Designing a minibinder for a BlaI/MecI/CopY family transcriptional regulator

Target sequence: MPKVETLTKLEWEIMKHIWKNGQATVRDVHAALPPDQSRAYTTIQTYMERLIEKNYLTKKKIGLVNFYSAKVKEADTLRRETSHFVRRAFDGSFSKLAAFLFDTQNFNAEDLETIKRLIQEKERKND

Starting binder, 64 residues: NLDLAKMSRKQKLLFAAARALQIAESYQRKYEESDPDDEDNFEYFKLANIYRFISDQFNIEAAQ

Here is the predicted structure of the unmutated complex.
Amino acid sequence: MPKVETLTKLEWEIMKHIWKNGQATVRDVHAALPPDQSRAYTTIQTYMERLIEKNYLTKKKIGLVNFYSAKVKEADTLRRETSHFVRRAFDGSFSKLAAFLFDTQNFNAEDLETIKRLIQEKERKND
Amino acid sequence: NLDLAKMSRKQKLLFAAARALQIAESYQRKYEESDPDDEDNFEYFKLANIYRFISDQFNIEAAQ
């Protein structure tokens, strides 16, 4: 699996659009970004070219238009980011992450009851 | 009272998935409520996506 750099906020939004739609032009991305991530067309184009340099995107020219596709899967990107998070927050131990998730001291009664109900429902459907 | 010692492997995985999703939803709300220019806004966004991914992995494991 190739090593890729971490993503900035705008880069995440660009990648999420392309992962969802399979491929995109700069125009597609520019039109799709949420208002708080809106940028000029040329800025979006620059970021998409940098995502090629970061090994996140490839492009293919069809006629006069460049189409960008994801070079890495969303799941692999999230797995890498999650591993980085677990290293920082849980000393690299998924066992510590699991212990944190099972620590009920931070649960209100409604959250805990909801979890119990969901577990029971999933077990019955497997019957 | 929830008794983790009595829970099956599948029950533990489903519990972890549900709890991770609750944490993801909490960070999603913080992201939506925070100022987009705030440094913490991006951190909330990342944590929401990370915990949703964690939840998905536990659900996948529970189905196996």
């Amino acid at each position: 699996m190739p090593k890729v750099e971490t993503l900035t906020k705008l880069e995440w939004e660009i990648m999420k659009h392309i992962w969802k739609n399979g491929q995109a032009t700069v125009r597609d991305v520019h039109a799709a970004l949420p208002p708080d991530q809106s940028r000029a067309y040329t800025t979006i184009q620059t970021y998409m070219e940098r995502l090629i340099e970061k090994n996140y995107l490839t492009k293919k020219k069809i006629g006069l238009v460049n189409f960008y596709s994801a070079k890495v899967k969303e799941a692999d990107t999230l797995r890498r980011e999650t591993s980085h998070f677990v290293r920082r927050a849980f000393d690299g131990s998924f066992s510590k992450l699991a212990a944190f998730l099972f620590d009920t001291q931070n649960f209100n009664a409604e959250d805990l009851e909801t979890i119990k109900r969901l577990i029971q429902e999933k077990e019955r459907k497997n019957d | 009272n929830l008794d983790l010692a009595k829970m099956s492997r599948k029950q533990k995985l489903l519990f972890a998935a549900a709890r991770a999703l609750q944490i993801a939803e909490s960070y999603q709300r913080k992201y939506e409520e925070s100022d987009p220019d705030d440094e913490d806004n991006f951190e909330y966004f990342k944590l929401a996506n990370i915990y949703r991914f964690i939840s998905d992995q536990f659900n996948i494991e529970a189905a196996q």

The binder meets the regulator mainly with two helices. The first lies along target residues from Phe100 to Glu123, and the second reaches the target's Lys9, Trp12, Thr82 and Phe85. All structures and outcomes here come from computation, not experiment. Each step mutates the working design, the best binder so far. Mutated residues belong to the binder, and the partners they touch belong to the target.

1. Q: R19I and I23L replace Arg19, which rests on the target's Leu101 and Phe107, and Ile23, which touches Phe100. Does the variant gain or lose affinity? A: It is predicted to lose a great deal, and no reliable binding pose emerges. Both new side chains are hydrophobic, so shape or reach may be the trouble.

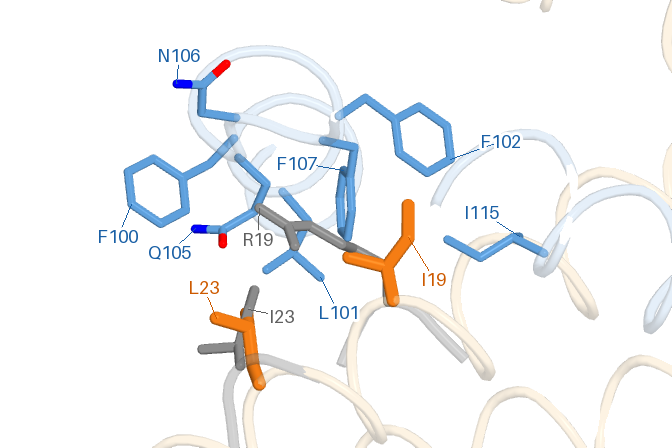
R19I and I23L near the target's Phe100, Leu101 and Phe107, with old side chains gray, new ones orange and target residues blue. The close-ups each come from a single predicted structure, whose polar contacts are dashed; only those that persist from model to model count as bonds in the text.

2. Q: R19M changes Arg19 again, and F53Y alters a ring lying against the target's Leu78, Arg79 and Thr82. Does the variant at least match the working design? A: No, it is predicted to fall short. Tyr53 keeps its partners and Met19 adds Thr104, Leu112 and Ile115. However, binder Gln22 loses its hydrogen bond to the backbone of target Asp111, and binder Phe15 and Ile54 give up some packing, which may outweigh the gain.

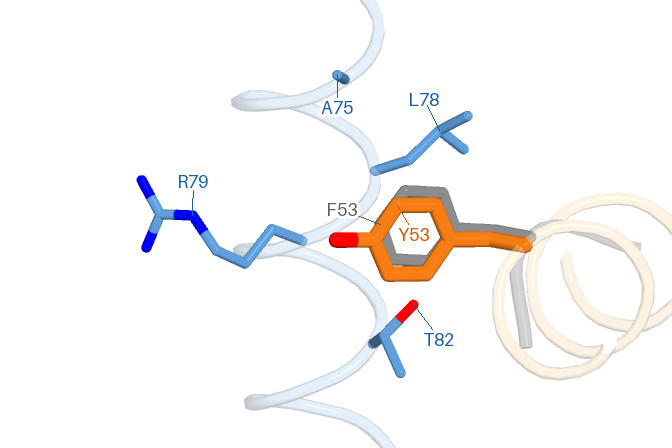
F53Y beside the target's Leu78, Arg79 and Thr82.

3. Q: F15T replaces a ring touching the target's Phe102, Phe107, Ile115 and Ile119, while F53H replaces the one on Leu78, Arg79 and Thr82. Is this bad news for binding? A: Yes, predicted binding suffers. Thr15 reaches only Phe102 and Ile119, and His53 lets go of Leu78. Smaller, more polar residues probably cover these greasy surfaces less well.

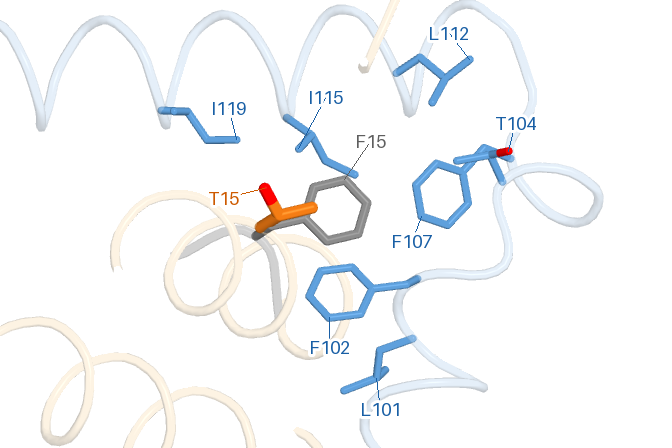
F15T among the target's Phe102, Phe107, Ile115 and Ile119.

4. Q: L2E, S8Y, A18G and Y51E come together. Leu2 touches the target's Lys116, Ser8 grazes Glu123, Ala18 meets Ile115, and Tyr51 lies on Phe85 and Phe100. Would binding be better or worse? A: Far worse in the model, which cannot place the binder with confidence. Glu51 would bring charge to an aromatic patch and glycine could loosen the first helix, though neither is tested alone.

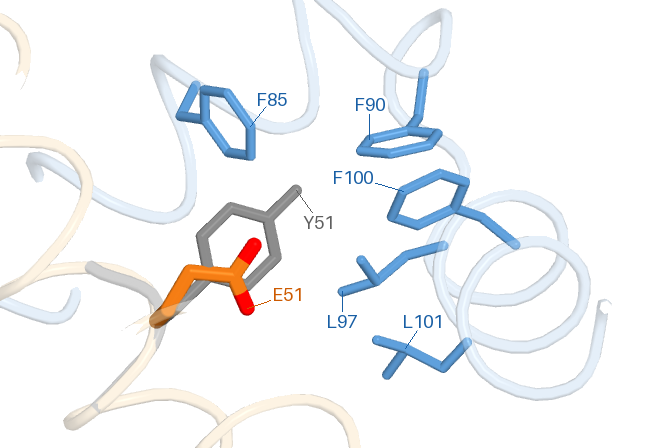
Y51E near the target's Phe85, Leu97 and Phe100.

5. Q: A20Y enlarges a residue facing the target's Leu101, and I50K changes one lying on Thr82 and Phe85. Is this a stronger or weaker candidate? A: Much weaker, by prediction, with no dependable pose. Tyrosine may not fit in alanine's space, and lysine may be a poor substitute for a branched hydrophobe against Phe85.

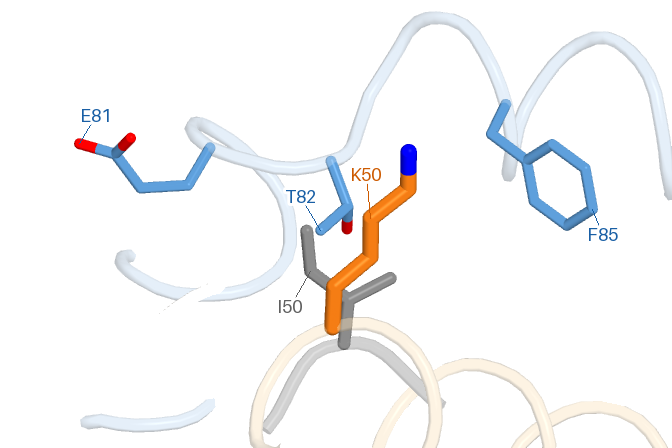
I50K beside the target's Glu81, Thr82 and Phe85.

6. Q: F15L replaces the ring spanning the target's Phe102, Phe107, Ile115 and Ile119, and A20K changes the alanine on Leu101. Is affinity gained or lost? A: Computed affinity drops sharply, and the binder's placement becomes uncertain. As in step 5, a large residue at position 20 may crowd the interface, here adding a charge as well.

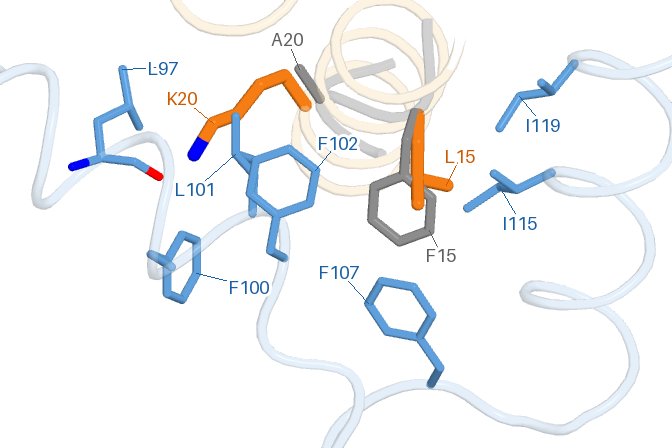
F15L and A20K near the target's Leu101, Phe102 and Phe107.

7. Q: F15W enlarges that same ring, and R19K keeps a positive charge beside the target's Leu101 and Phe107. Does this pair reach the working design's level? A: No, it is expected to bind less well. Lys19 retains both partners and binder Phe45 picks up target Glu13, but Trp15 misses Phe107, and binder Gln22 loses its hydrogen bond and its contact with Ile115. Even similar side chains seem able to unsettle this region.

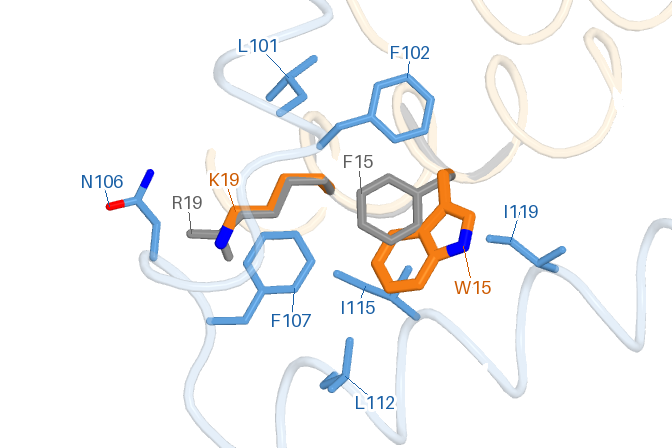
F15W and R19K near the target's Leu101, Phe102, Phe107 and Ile115.

8. Q: F15N swaps the broadly packed Phe15 for a small amide, and A16L lengthens a residue that only brushes the target's Leu101 and Phe102. Is that bad news? A: No, good news: predicted binding rises, and this becomes the working design. The pose shifts. Asn15 hardly reaches Phe102, but Leu16 settles against Leu101, Phe102 and Ile115, and binder Leu4 finds Thr104 and Phe107. This hydrophobic packing may compensate for the missing ring and for binder Gln11's lost hydrogen bond to Glu123.

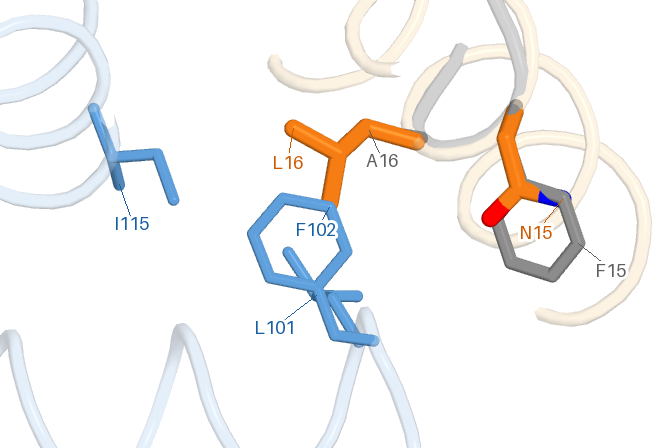
F15N and A16L beside the target's Leu101, Phe102 and Ile115.

9. Q: The mutations are M7L, N15F, Y31D and F45Y. Met7 has no consistent partner, Asn15 grazes the target's Phe102, Tyr31 grazes Lys9, and Phe45 rests on Trp12. Better or worse? A: Better, the model predicts, and all four carry forward. In another shifted pose, Leu7 meets Phe102, while Phe15 regains its original partners plus Leu112. Asp31 forms a salt bridge with Lys9, and Tyr45 lies along Lys9, Trp12 and Glu13, hydrogen bonding to the last. Binder Gln11 recovers its bond to Glu123. Both fuller packing and complementary polar groups may contribute.

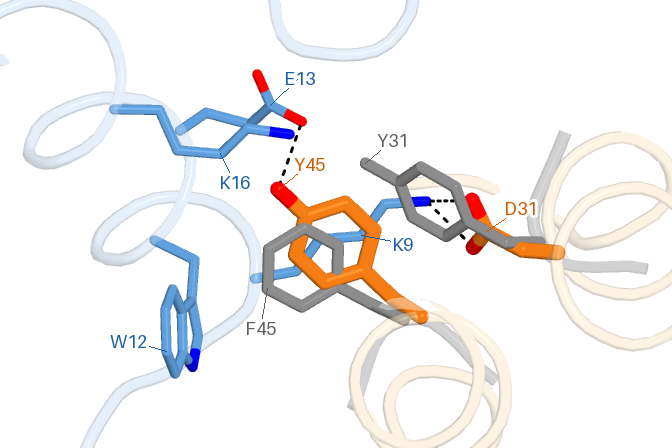
F45Y and Y31D near the target's Lys9, Trp12, Glu13 and Lys16.

10. Q: K12I and F15L alter two neighbors of the target's Phe102. L47F and I50R alter two neighbors of Phe85, with Ile50 also touching Glu81 and Thr82. Stronger candidate or weaker? A: Far weaker in the calculation, with no trustworthy pose. Arginine could pair with Glu81, but as with lysine in step 5, losing isoleucine's fit may cost more. The other three mutations could also be responsible.

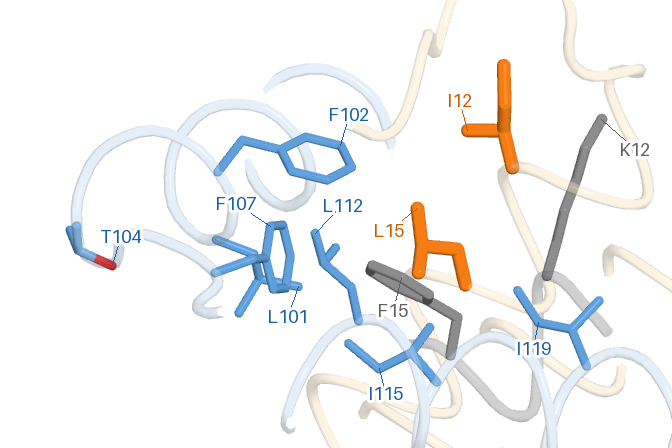
F15L and K12I near the target's Phe102, Phe107 and Ile119.

11. Q: R19M replaces an arginine that now packs against the target's Leu101, Phe107 and Ile115, hydrogen bonds to Asn106's backbone and forms a salt bridge with Asp111. Y51W enlarges a ring on Phe85. Does affinity go up or down? A: Steeply down, by prediction. Trp51 adds Leu97 and Leu101, but Met19 can make neither of arginine's polar links, and binder Gln22 again loses its hydrogen bond. Extra hydrophobic contact apparently cannot replace this network, though tryptophan's bulk may also hurt.

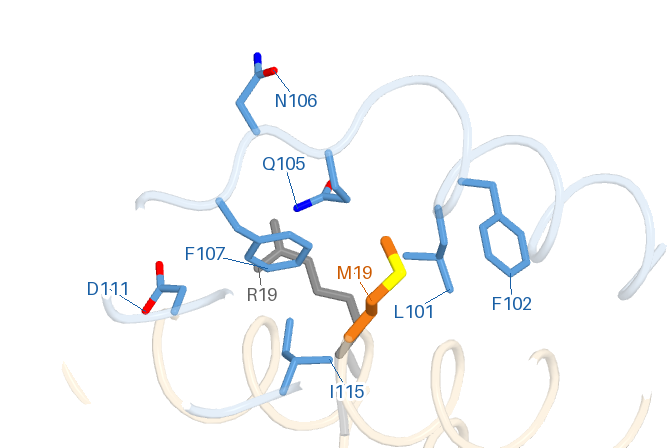
R19M near the target's Leu101, Asn106, Phe107 and Asp111.

12. Q: I23V, D37E, Y45F and Y51P change Ile23 on the target's Phe100, Asp37 with no regular partner, Tyr45 with its bond to Glu13, and Tyr51 on Phe85. Is the result at least as good? A: No, it is predicted to fall far short, without a convincing pose. Proline probably disrupts the second helix, and Phe45 lacks the hydroxyl for hydrogen bonding.

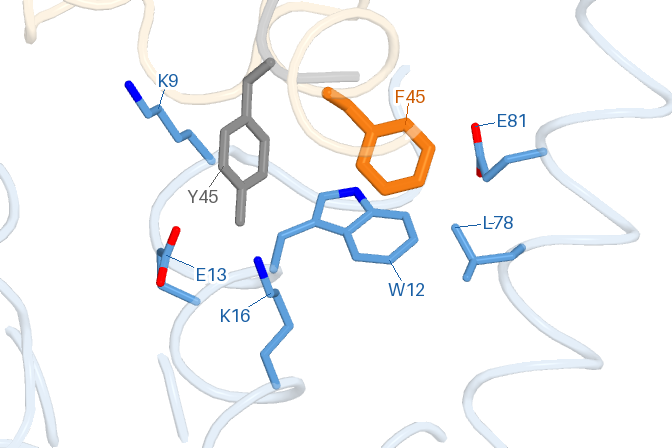
Y45F near the target's Lys9, Trp12, Glu13 and Lys16.

13. Q: Q11N shortens a side chain that touches the target's Ile119 and Glu123 and hydrogen bonds to the latter. N59Q lengthens one bonded to Lys122. Does this spell trouble? A: Yes, modelled binding weakens. Both hydrogen bonds survive, but Asn11 no longer packs on Glu123, and binder Arg19 and Gln22 lose their polar links to Asp111. Changed reach may nudge the first helix out of position.

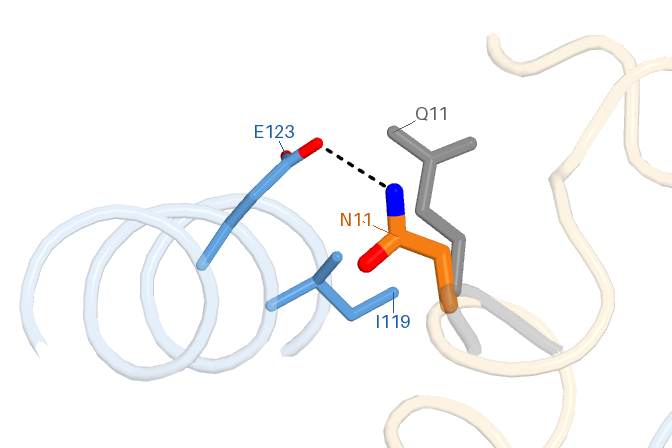
Q11N beside the target's Ile119 and Glu123.

14. Q: F42L replaces a ring on the target's Thr8 and Lys9, and F58Y adds a hydroxyl to one on Leu101. Would the binder do better or worse? A: Better, according to the prediction, so both mutations join the working design. Leu42 touches only Lys9, Tyr58 stays on Leu101, and binder Leu14 leaves Ile119. These contacts do not explain the gain.

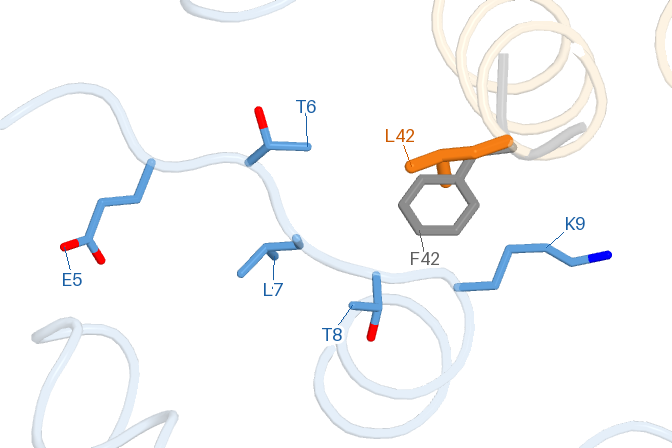
F42L near the target's Thr8 and Lys9.

15. Q: F15T shrinks the ring lying on the target's Phe102, Phe107, Leu112, Ile115 and Ile119, and N41D charges a residue that skims Lys9. Does that make a stronger or weaker candidate? A: Weaker, the model suggests. Asp41 gains a salt bridge with Lys9, but Thr15 keeps only Phe102 and Ile115. An extra ion pair probably does not repay so much lost packing.

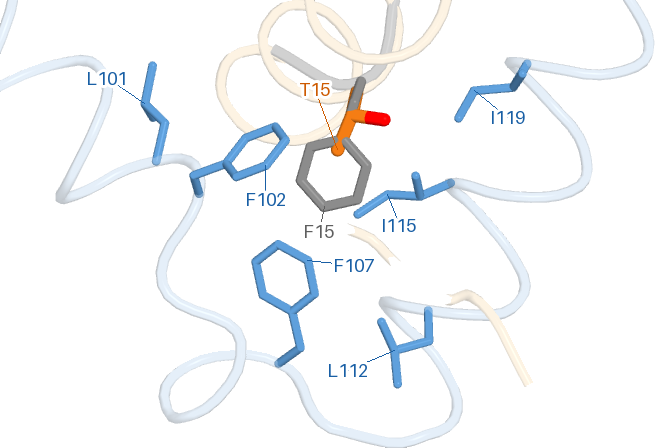
F15T among the target's Phe102, Phe107, Leu112, Ile115 and Ile119.

16. Q: L2D replaces a leucine on the target's Lys116 and Ile119, and D31Y replaces the aspartate paired with Lys9. Is there a gain or a loss? A: A large predicted loss of affinity. Asp2 finds no lasting partner, Tyr31 merely brushes Lys9, and binder Leu7 leaves Phe102. Giving up both a hydrophobic anchor and a salt bridge is the likely cause.

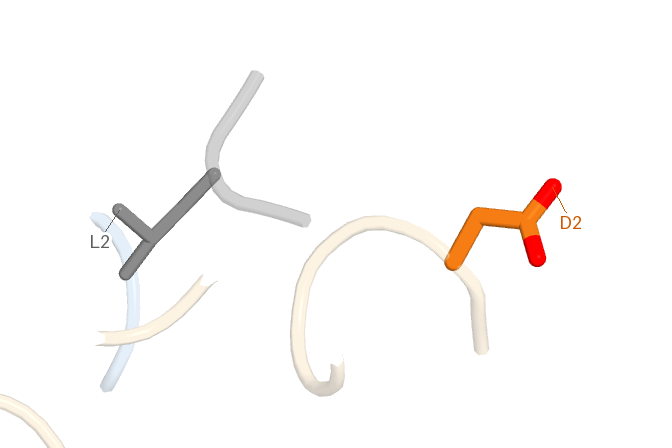
L2D, with no target residue close enough to be drawn.

17. Q: Q11I changes the glutamine bonded to the target's Glu123, and F15W enlarges the ring between Phe102 and Ile119. Does this variant clear the bar? A: No, its predicted binding is poorer. Trp15 keeps all of phenylalanine's partners, but Ile11 cannot hydrogen bond, binder Arg19 loses its salt bridge, and binder Leu2 and Leu7 lose packing. The bigger ring may displace its neighbors.

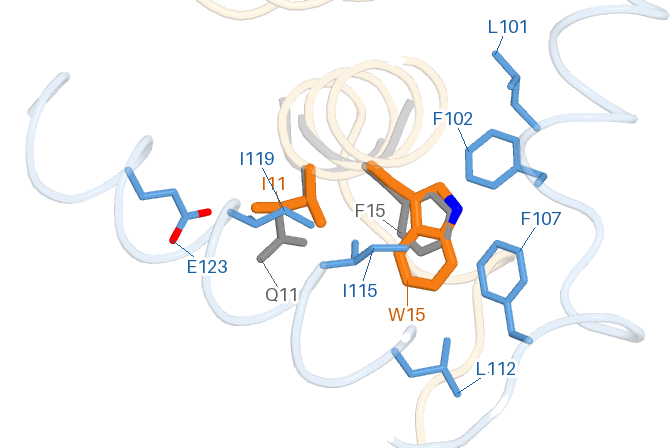
F15W and Q11I near the target's Phe102, Phe107, Ile119 and Glu123.

18. Q: Q11E, F15D, L42A and Y45H change Gln11 beside the target's Glu123, Phe15 in its hydrophobic patch, Leu42 on Lys9, and Tyr45, now bonded to Glu13 and Lys16. Bad news or good? A: Bad: predicted binding suffers greatly, and no pose is credible. Glu11 would face a like charge and Asp15 would bury one, plausible costs on top of the two smaller side chains.

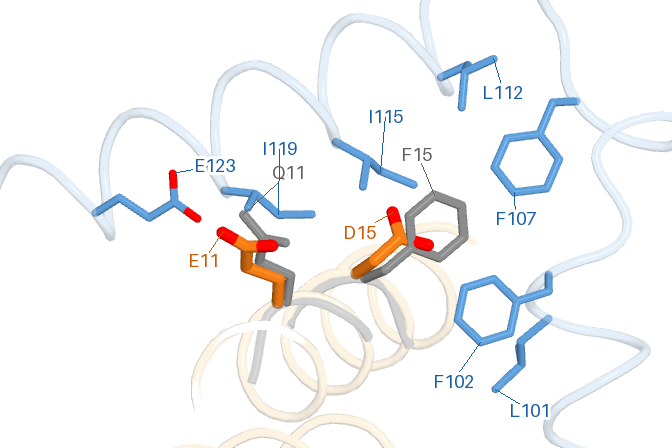
F15D and Q11E near the target's Phe102, Phe107, Ile119 and Glu123.

The best design comes from step 14. It carries M7L, A16L, Y31D, F42L, F45Y and F58Y, with Phe15 restored. It has a confidently modelled interface and is predicted to bind far better than the start.

Final binder: NLDLAKLSRKQKLLFLAARALQIAESYQRKDEESDPDDEDNLEYYKLANIYRFISDQYNIEAAQ

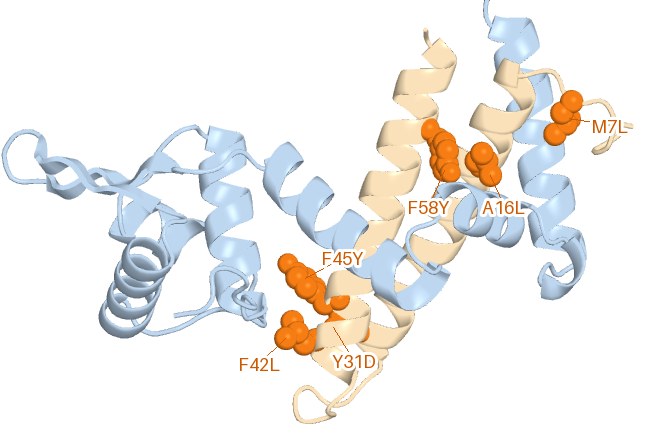
The final complex, with the target pale blue, the binder pale orange and side chains that differ from the start as orange spheres.

What does this target want? Every step combines mutations, so preferences at single positions are inferences. The predictions favor hydrophobic coverage of the target's Leu101, Phe102, Phe107, Ile115 and Ile119, chiefly by binder Phe15 and Leu16, supported by Leu2, Leu7 and a small Ala20. Binder Ile23 covers target Phe100, while Leu47, Ile50, Tyr51, Phe53 and Ile54 cover the surface around Thr82 and Phe85.

Around this core, they favor polar partners with the right reach: binder Arg19 and Gln22 for target Asp111, Gln11 for Glu123, Asp31 for Lys9, and Tyr45 for Glu13 and Lys16. They disfavor variants that put bulk at position 20, charge at 2, 15, 50 or 51, or proline in the second helix, or that replace Arg19. Shrinking Phe15 accompanies a predicted gain only when Leu16 arrives with it, and the design improves again when the ring returns alongside other mutations.